# Shaping a nanobody against a NUDIX hydrolase

The starting design is a 124-residue nanobody modelled against a NUDIX hydrolase from the Terrabacteria group. All structures and binding effects here come from computation, not experiment.

Target sequence: MRVANKAIIVRDEHLLVTVNSGDFPTFYLCPGGGQDHGEDAYAGLRRECREEIGCEVLVGELAFVRDYIAADHEFADQDAWAHQREAYFFCDLAPGAEPRMTDAGDLWQTGIAWLPVDGLHDQPLWPRALARWLATAEADRPRYLGNVN

Starting nanobody: QVQLQESGGGLVQAGESLRLSCAASGGAFIIIISGWFRQAPGKEREFVASITGDRGFIYAMDFVKGRFTISRDNSKNTLYLQMNSLKPEDTAVYYCAALVIDLSGSGGRLIQYWGQGTQVTVSS

This is the structural model for those sequences.
């Protein structure tokens, strides 16, 4: 099992996302990624944000945790299967920070964008559970979402 | 390393149907988006259709809309392209591609993988 941490950064009712294209139509992810051995979630998330959006972030409350587990544990030629646990944290940009592309981002990242929170369900935002979670009234939001994509 | 294997190509007459399959294997990965591209002789490779790993978004080019249907069977980790009402201009090598988070490294990385292609030939 691998662990990753993701930043939910909302400013002026817009969600900050990485823009990813390559050969496929554009899709969006929250900034963040895998936690290295020896890091806690806060350190890992700050490192990933420096790499992907070029900013220091102030890591706030845990929003939710989800698992990604392959629907089938059996692959044709091996026993390996994907299992990643993801923790999503509310974050603020450090004072004066402006998000930007860096040379350390993933190959397929082509930009950074601010998406209106009200329209996220119509956007190719990964995972889909995030749009539903943000649309849920604060008092009714679960902290653990289970195996969702 | 992720491997993508296409199958289901062949020779058919105009108006007939084919179903292409793409099986993904090898290593631990999270599929973000997967889809089909095609390359006709003497032309550049072009995007046909894609579906997100959660199957929440399907995008297909206008030239195949209504004729081709993309889907995934997550229990078999297999991507499909159902091609109906085939035309001679659909003749091409069809490629499966997937953009994944590859979990084999310490940080996970977005990596795009390609299949080897399967030939579809539509005779008039």
């Amino acid at each position: 099992m691998r662990v990753a941490n993701k930043a939910i950064i909302v400013r002026d009712e817009h969600l900050l996302v990485t823009v990813n294209s390559g050969d496929f139509p554009t899709f969006y992810l929250c900034p963040g990624g895998g936690q290295d051995h020896g890091e806690d979630a806060y350190a890992g998330l700050r490192r990933e944000c420096r790499e992907e959006i070029g900013c220091e972030v102030l890591v706030g409350e845990l929003a939710f945790v989800r698992d990604y587990i392959a629907a089938d544990h059996e692959f044709a030629d091996q026993d390996a299967w994907a299992h990643q646990r993801e923790a999503y944290f509310f974050c603020d940009l450090a004072p004066g920070a402006e998000p930007r592309m860096t040379d350390a981002g993933d190959l397929w990242q082509t930009g950074i964008a601010w998406l209106p929170v009200d329209g996220l369900h119509d956007q190719p935002l990964w995972p889909r559970a995030l749009a539903r979670w943000l649309a849920t009234a604060e008092a009714d939001r679960p902290r653990y979402l289970g195996n969702v994509n | 390393q992720v491997q993508l294997q296409e199958s289901g190509g062949g020779l058919v007459q105009a108006g007939e149907s084919l179903r292409l399959s793409c099986a993904a294997s090898g290593g631990a990965f999270i599929i973000i988006i997967s889809g089909w591209f095609r390359q006709a002789p003497g032309k550049e490779r072009e995007f046909v259709a894609s579906i997100t790993g959660d199957r929440g978004f399907i995008y297909a080019m206008d030239f195949v809309k209504g004729r081709f249907t993309i889907s995934r069977d997550n229990s078999k980790n297999t991507l499909y392209l159902q091609m109906n009402s085939l035309k001679p201009e659909d003749t091409a090598v069809y490629y499966c591609a997937a953009l994944v988070i590859d979990l084999s490294g310490s940080g996970g990385r977005l990596i795009q993988y390609w299949g080897q292609g399967t030939q579809v030939t539509v005779s008039s």

Numbering is sequential along each chain, not an antibody scheme, and mutations are always in the binder.

Binder I33, F37, S50, A97 and L99 gather around F24, an aromatic residue in a target loop, while binder Q112 hydrogen-bonds to neighbouring target D23. CDR1 also reaches target F27, Y68 and W126, CDR2 lies against target R128, and CDR3 extends to target W108 and R2. This design is the first lead.

## Step 1. I33L/T52S/S106P

How would I33L/T52S/S106P change the binder's modelled engagement with the target?

Prediction: It strengthens engagement, and the variant becomes the current lead.

In CDR2, the smaller S52 rests against target W126, which threonine only grazed. L33 in CDR1 keeps isoleucine's contacts with target F24 and F27, and P106 in CDR3 stays marginal to target R2. A closer fit at the tryptophan or a stiffer loop could contribute, but neither is isolated.

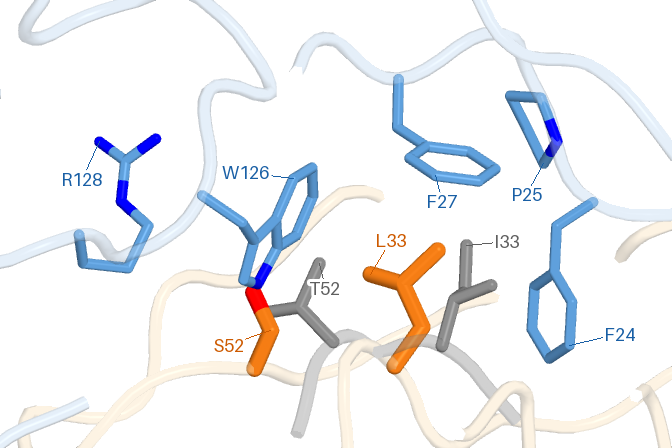
I33L and T52S near target F24, F27 and W126, with old side chains gray, new ones orange and target residues blue. Only one of the repeated predictions is pictured each time, with dashes for its possible hydrogen bonds; the discussion ignores those that don't recur across predictions.

## Step 2. F57H

Does the F57H variant lose predicted affinity for the target?

Prediction: Yes, a great deal. The lead is unchanged.

F57 in CDR2 lies against target D122 and R128, whereas histidine only brushes R128. The binder shifts, its Y59 leaving target P25 as contacts form at target E74 and F75. In this background, the larger, more hydrophobic ring may hold CDR2 in place.

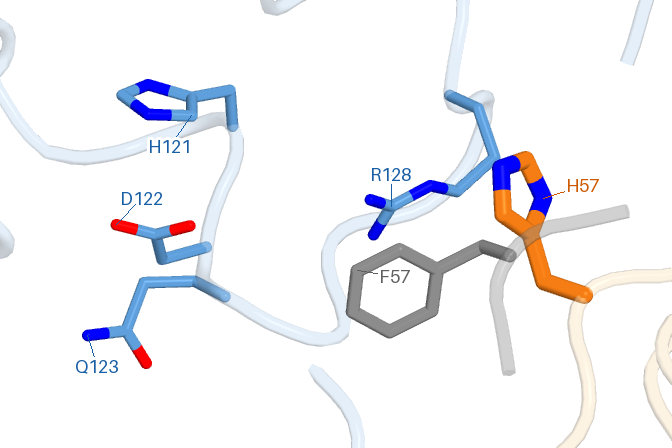
F57H beside target D122 and R128.

## Step 3. I32F

Is the I32F variant expected to keep, gain or lose binding?

Prediction: It is likely to gain binding, and I32F is carried forward.

In the current lead, I32 in CDR1 contacts target W126; phenylalanine reaches target F27 too. Bridging these aromatic rings plausibly outweighs packing lost elsewhere, including binder L110 against target D106.

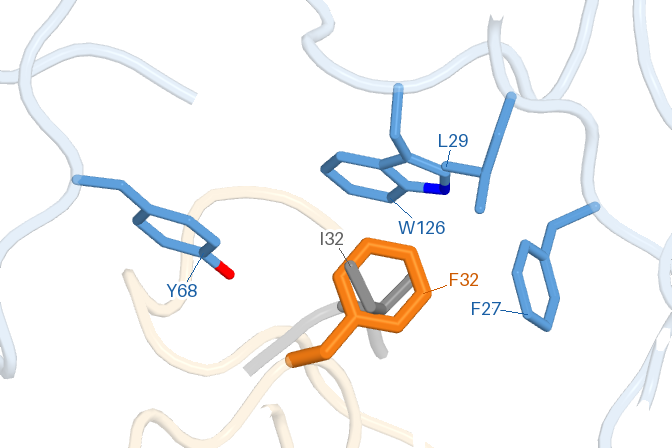
I32F among target F27, L29, Y68 and W126.

## Step 4. A28N/F57H/G107S

Does A28N/F57H/G107S help or hurt?

Prediction: It helps, and all three mutations join the lead.

N28 in CDR1 settles against target A82, which alanine hardly reached. S107 in CDR3 keeps glycine's backbone hydrogen bond with target G34 and adds packing there. H57 retains contact with target W126 and adds packing and a hydrogen bond to target R128.

F57H alone hurt in step 2, but F57 has since come to rest on target W126. That setting may suit histidine, or the other mutations may offset its cost.

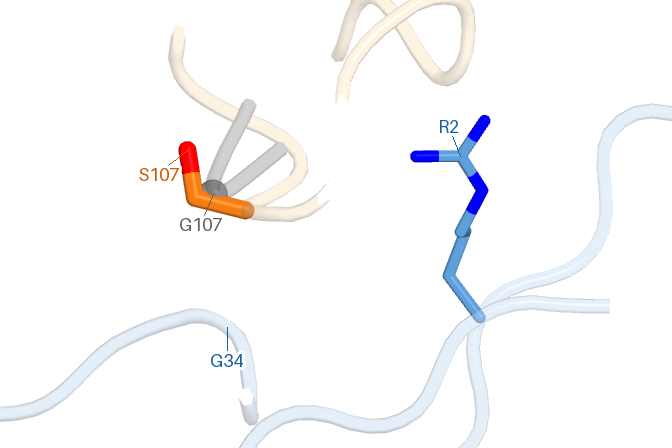
G107S beside target R2 and G34.

## Step 5. N28R/H57F/I111V

Would the modelled binder bind better or worse after N28R/H57F/I111V?

Prediction: Worse, apparently. The step 4 design remains the lead.

R28 gives up target A82 for glancing contacts nearby, and F57 loses the hydrogen bond to target R128. Position 111 in CDR3 only skims target W108 either way, so the first two mutations seem likelier causes.

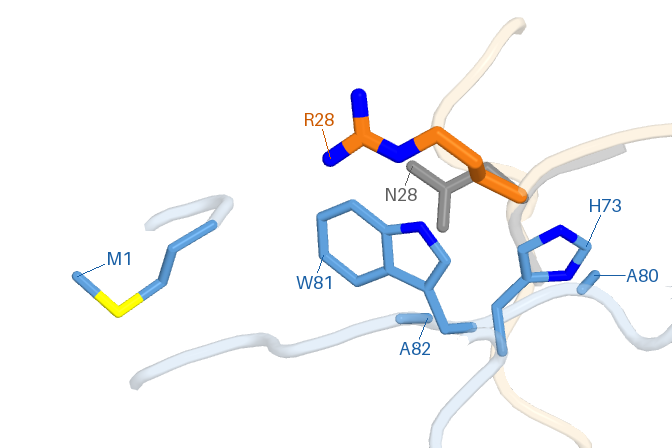
N28R near target M1, A80, W81 and A82.

## Step 6. H57Y/A97V/L99Y

Should we expect H57Y/A97V/L99Y to leave binding intact, or change it?

Prediction: Change it, much for the worse. The lead stays.

No reliable pose emerges. In the lead, A97 and L99 of CDR3 both meet target F24, and binder H57 bonds to target R128. All three replacements are larger, so crowding is possible.

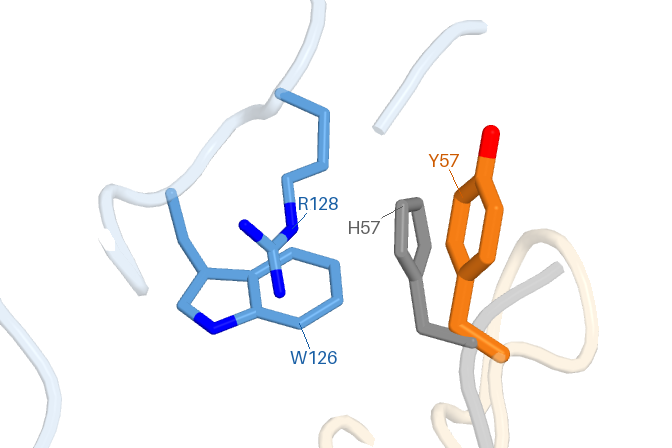
H57Y laid onto the lead's pose, beside target W126 and R128.

## Step 7. F32Y/D54E/L103G

How would F32Y/D54E/L103G change computed engagement?

Prediction: It weakens engagement greatly and is not kept.

The variant cannot be placed with confidence. Glycine removes the CDR3 leucine that lies against target R2, A82 and H83. Y32 adds a hydroxyl to a ring nestled against target aromatics, and E54 lengthens a peripheral CDR2 acid. Any of these could matter.

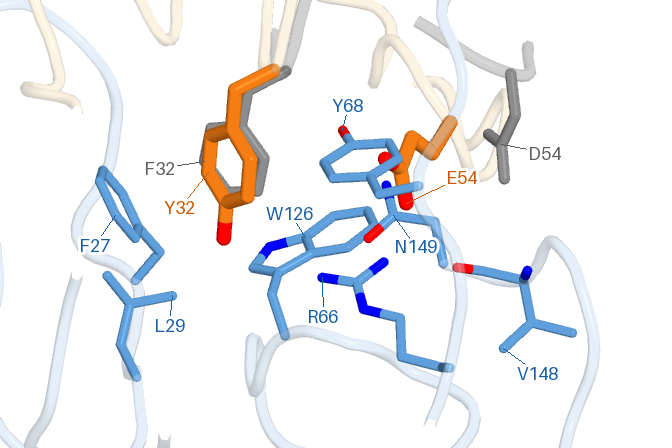
F32Y and D54E laid onto the lead's pose, near target F27, W126 and N149.

## Step 8. L103M/G108N/Q112S

Does the L103M/G108N/Q112S variant lose predicted affinity?

Prediction: Yes, severely. The lead holds.

These CDR3 mutations leave no dependable pose. Serine may be too short to replace Q112, which bonds to target D23 and contacts target F24 and W108. Methionine also reshapes the packing at 103, and N108 restricts the backbone more than glycine.

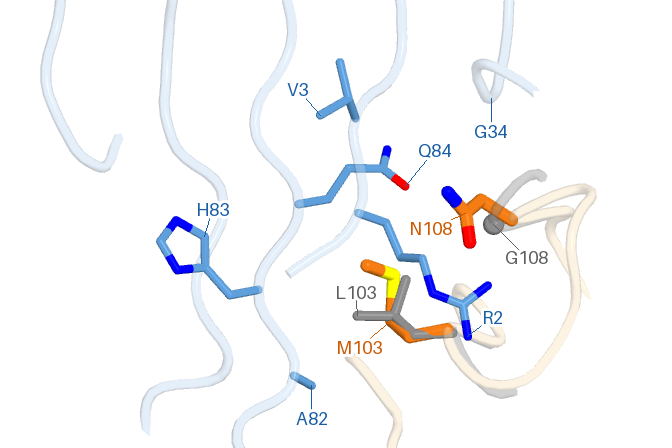
L103M and G108N laid onto the lead's pose, near target R2, H83 and Q84.

## Step 9. L33D

Is the L33D variant expected to keep, gain or lose binding?

Prediction: It is likely to lose binding heavily, and L33 stays.

Leucine rests on target F24; with aspartate, the binder has no convincing placement. Isoleucine and leucine both fit here, suggesting that the cost lies in trading hydrophobic contact for a charge beside a nonpolar ring.

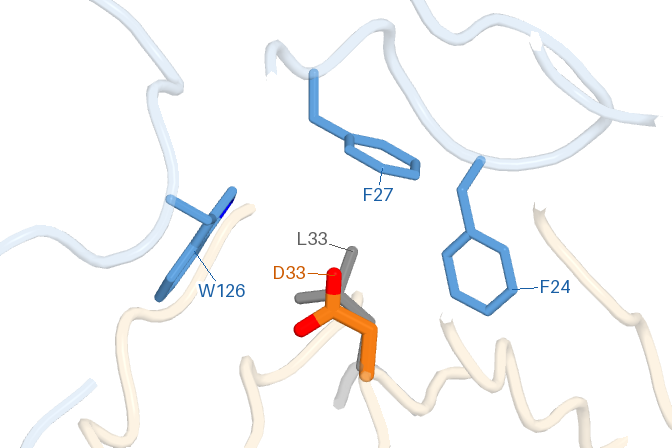
L33D laid onto the lead's pose, near target F24, F27 and W126.

## Step 10. R55G

Does R55G help or hurt?

Prediction: Neither appreciably, so the lead keeps R55.

Neither residue at this CDR2 position makes lasting contact with the target, which probably explains the tolerance. Binder N74 loses its contact with target D72 at little apparent cost.

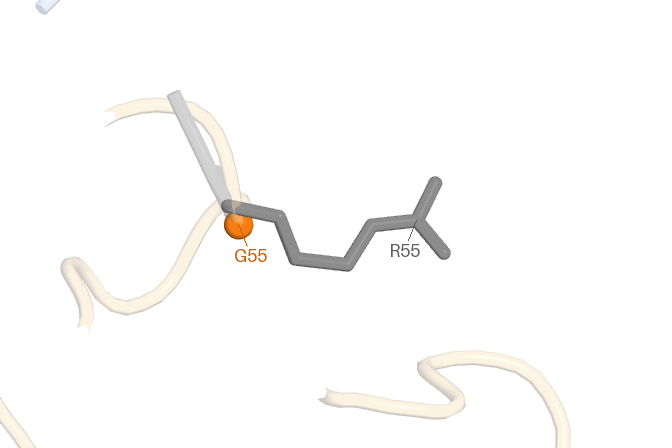
R55G, with no target residue close enough to draw.

## Step 11. G35L/S50Y/P106K

Would the modelled binder bind better or worse after G35L/S50Y/P106K?

Prediction: Far worse. None is carried forward.

The pose becomes uncertain. In the lead, G35 of CDR1 grazes target F24 and S50 of CDR2 sits against it, so bulky replacements may take the ring's space. K106 also brings positive charge near target R2.

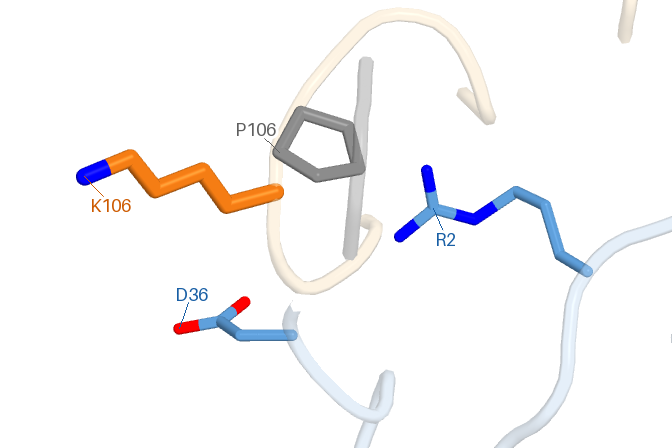
P106K near target R2 and D36.

## Step 12. G35M/S52F/R109N

Should we expect G35M/S52F/R109N to preserve binding, or change it?

Prediction: Change it, sharply for the worse. The lead stands.

M35 presses on target F24, and F52 reaches target F27 as well as W126. However, the binder shifts and its S50 leaves target F24, while N109 in CDR3 loses arginine's faint contact with target E51. The added bulk may gain local contact at the expense of overall fit.

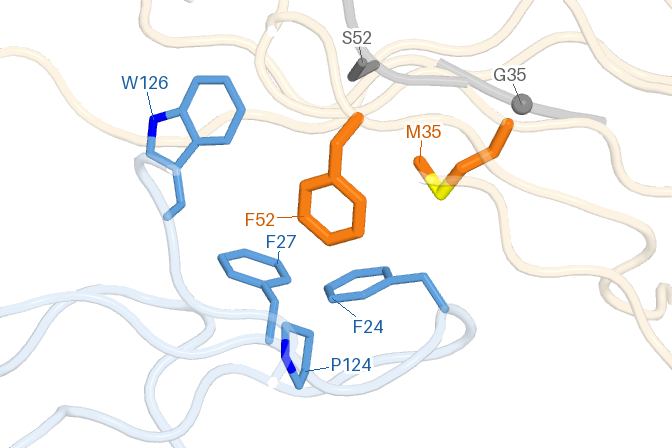
S52F and G35M near target F24, F27 and W126.

## Step 13. H57F/P106S/S107P

How would H57F/P106S/S107P change modelled engagement?

Prediction: It weakens engagement greatly and is set aside.

P107 still touches target G34 but loses the backbone hydrogen bond, consistent with proline's lack of an amide hydrogen. F57 loses the bond to target R128, and S106 makes no stable contact. The binder moves, taking its I101 off target Y68. The lost bonds may share responsibility.

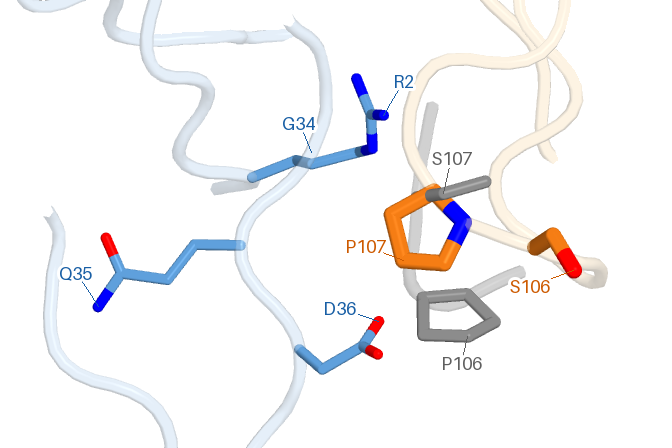
S107P and P106S near target R2, G34 and Q35.

## Step 14. D54E

Does the D54E variant lose predicted affinity?

Prediction: Yes, by a wide margin. D54 stays.

The longer acid trades a faint contact with target N149 for one with N147. Elsewhere, binder I31 gains a backbone hydrogen bond to target Y68, and binder N74 leaves target D72. These contacts do not explain so large a loss.

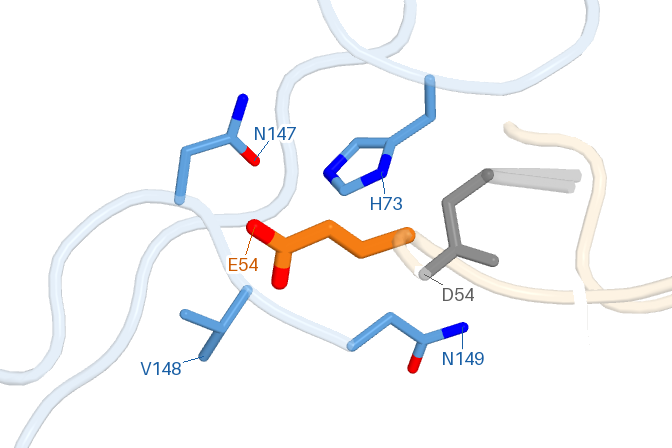
D54E near target N147, V148 and N149.

## Step 15. S34R

Is the S34R variant expected to keep, gain or lose binding?

Prediction: A large loss is likely, and the lead keeps S34.

This small CDR1 residue only brushes target F24. Arginine yields no trustworthy pose, perhaps because a long, charged side chain cannot fit among the residues around that ring.

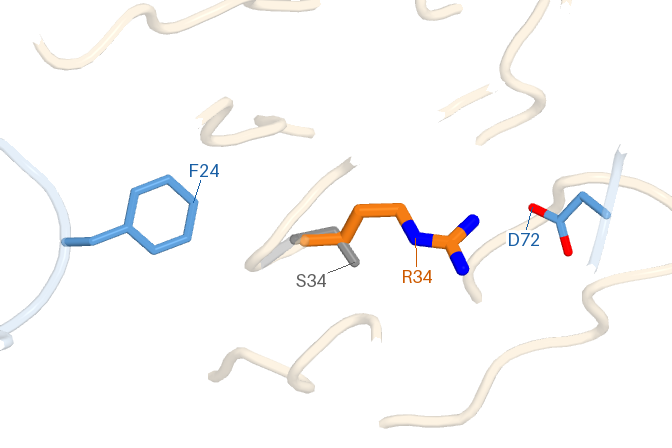
S34R laid onto the lead's pose, with target F24 and D72.

## Step 16. N28R/L33I/H57F

Does N28R/L33I/H57F help or hurt?

Prediction: It hurts badly, and the lead is retained.

R28 exchanges target A82 for A80 and a backbone hydrogen bond to target D77. I33 touches target F27 as well as F24, while F57 keeps its packing but loses the bond to target R128. N28R and H57F also appear together in step 5, which casts suspicion on them, though the contacts leave the size of this drop unexplained.

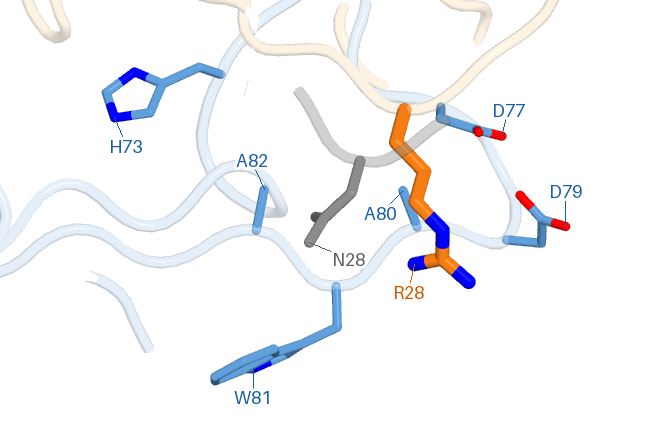
N28R near target D77, A80 and A82.

## Step 17. F29M/S34I/L99I

Would the modelled binder bind better or worse after F29M/S34I/L99I?

Prediction: Much worse. The lead is unchanged.

No pose is well supported. Binder L99 spans target F24, F27 and W108 in the lead, and isoleucine's earlier branching may spoil that fit. I34 adds bulk near target F24, while M29 replaces a CDR1 ring with only slight target contact.

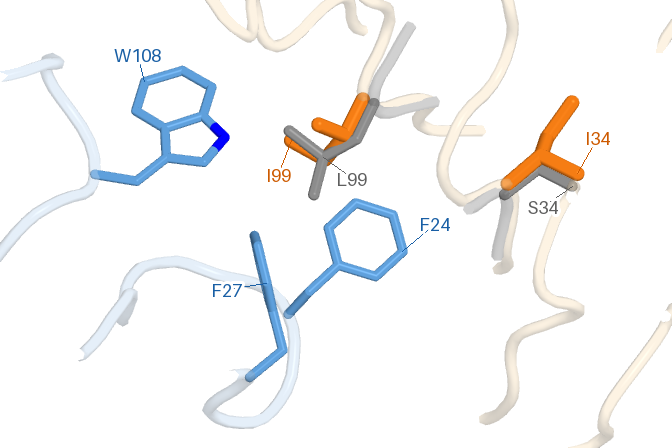
L99I and S34I laid onto the lead's pose, near target F24, F27 and W108.

## Step 18. F32Y/D54G/L110V

Should we expect F32Y/D54G/L110V to leave binding intact, or change it?

Prediction: Change it, greatly for the worse. The variant is dropped.

Its placement is unresolved. Valine shortens the CDR3 leucine that meets target F27, and G54 may loosen CDR2. As in step 7, the Y32 hydroxyl may be unwelcome, but F32Y is never tested alone.

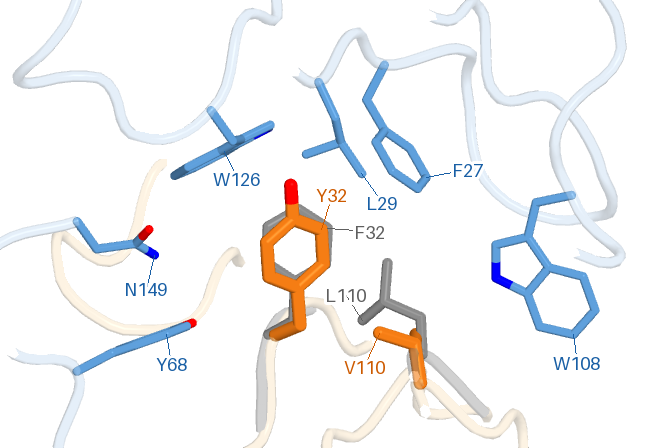
F32Y and L110V laid onto the lead's pose, near target F27, W108 and W126.

## The final design

The best design is the step 4 lead, carrying A28N/I32F/I33L/T52S/F57H/S106P/G107S. It is predicted to bind far better than the start, with moderate confidence in the interface.

Final nanobody: QVQLQESGGGLVQAGESLRLSCAASGGNFIIFLSGWFRQAPGKEREFVASISGDRGHIYAMDFVKGRFTISRDNSKNTLYLQMNSLKPEDTAVYYCAALVIDLSGPSGRLIQYWGQGTQVTVSS

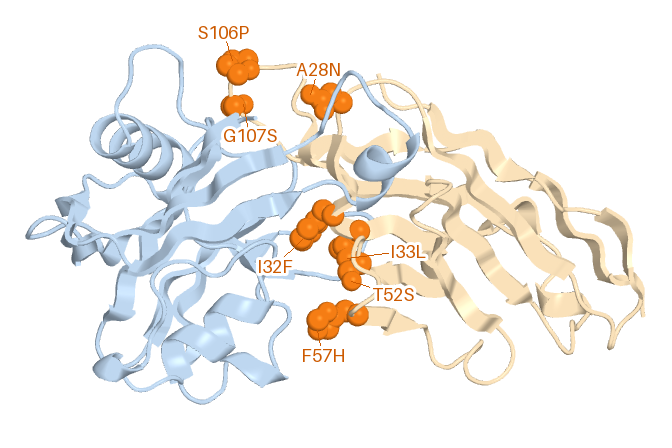
The final complex, with the target pale blue, the binder pale orange and side chains that differ from the start as orange spheres.

## What this target wants from a binder

The predictions favor close hydrophobic packing around target F24, F27, W108 and W126. Binder F32, the only gain isolated by a single mutation, supplies an aromatic ring, supported by leucines at 33, 99 and 110. Small residues at binder 34, 35, 50, 52 and 97 appear to leave room for the target's rings.

Around this patch, the favored design hydrogen-bonds through Q112 to target D23 and through H57 to target R128, although histidine's value may depend on its setting. Its CDR3 backbone bonds to target R2 and G34, while binder N28, I30 and L103 cover target A82.

The predictions argue against charge at binder 33 or 34 and glutamate at 54. Less certainly, because the mutations come in groups, they disfavor extra bulk around target F24, and tyrosine at 32, arginine at 28 or proline at 107 in the binder.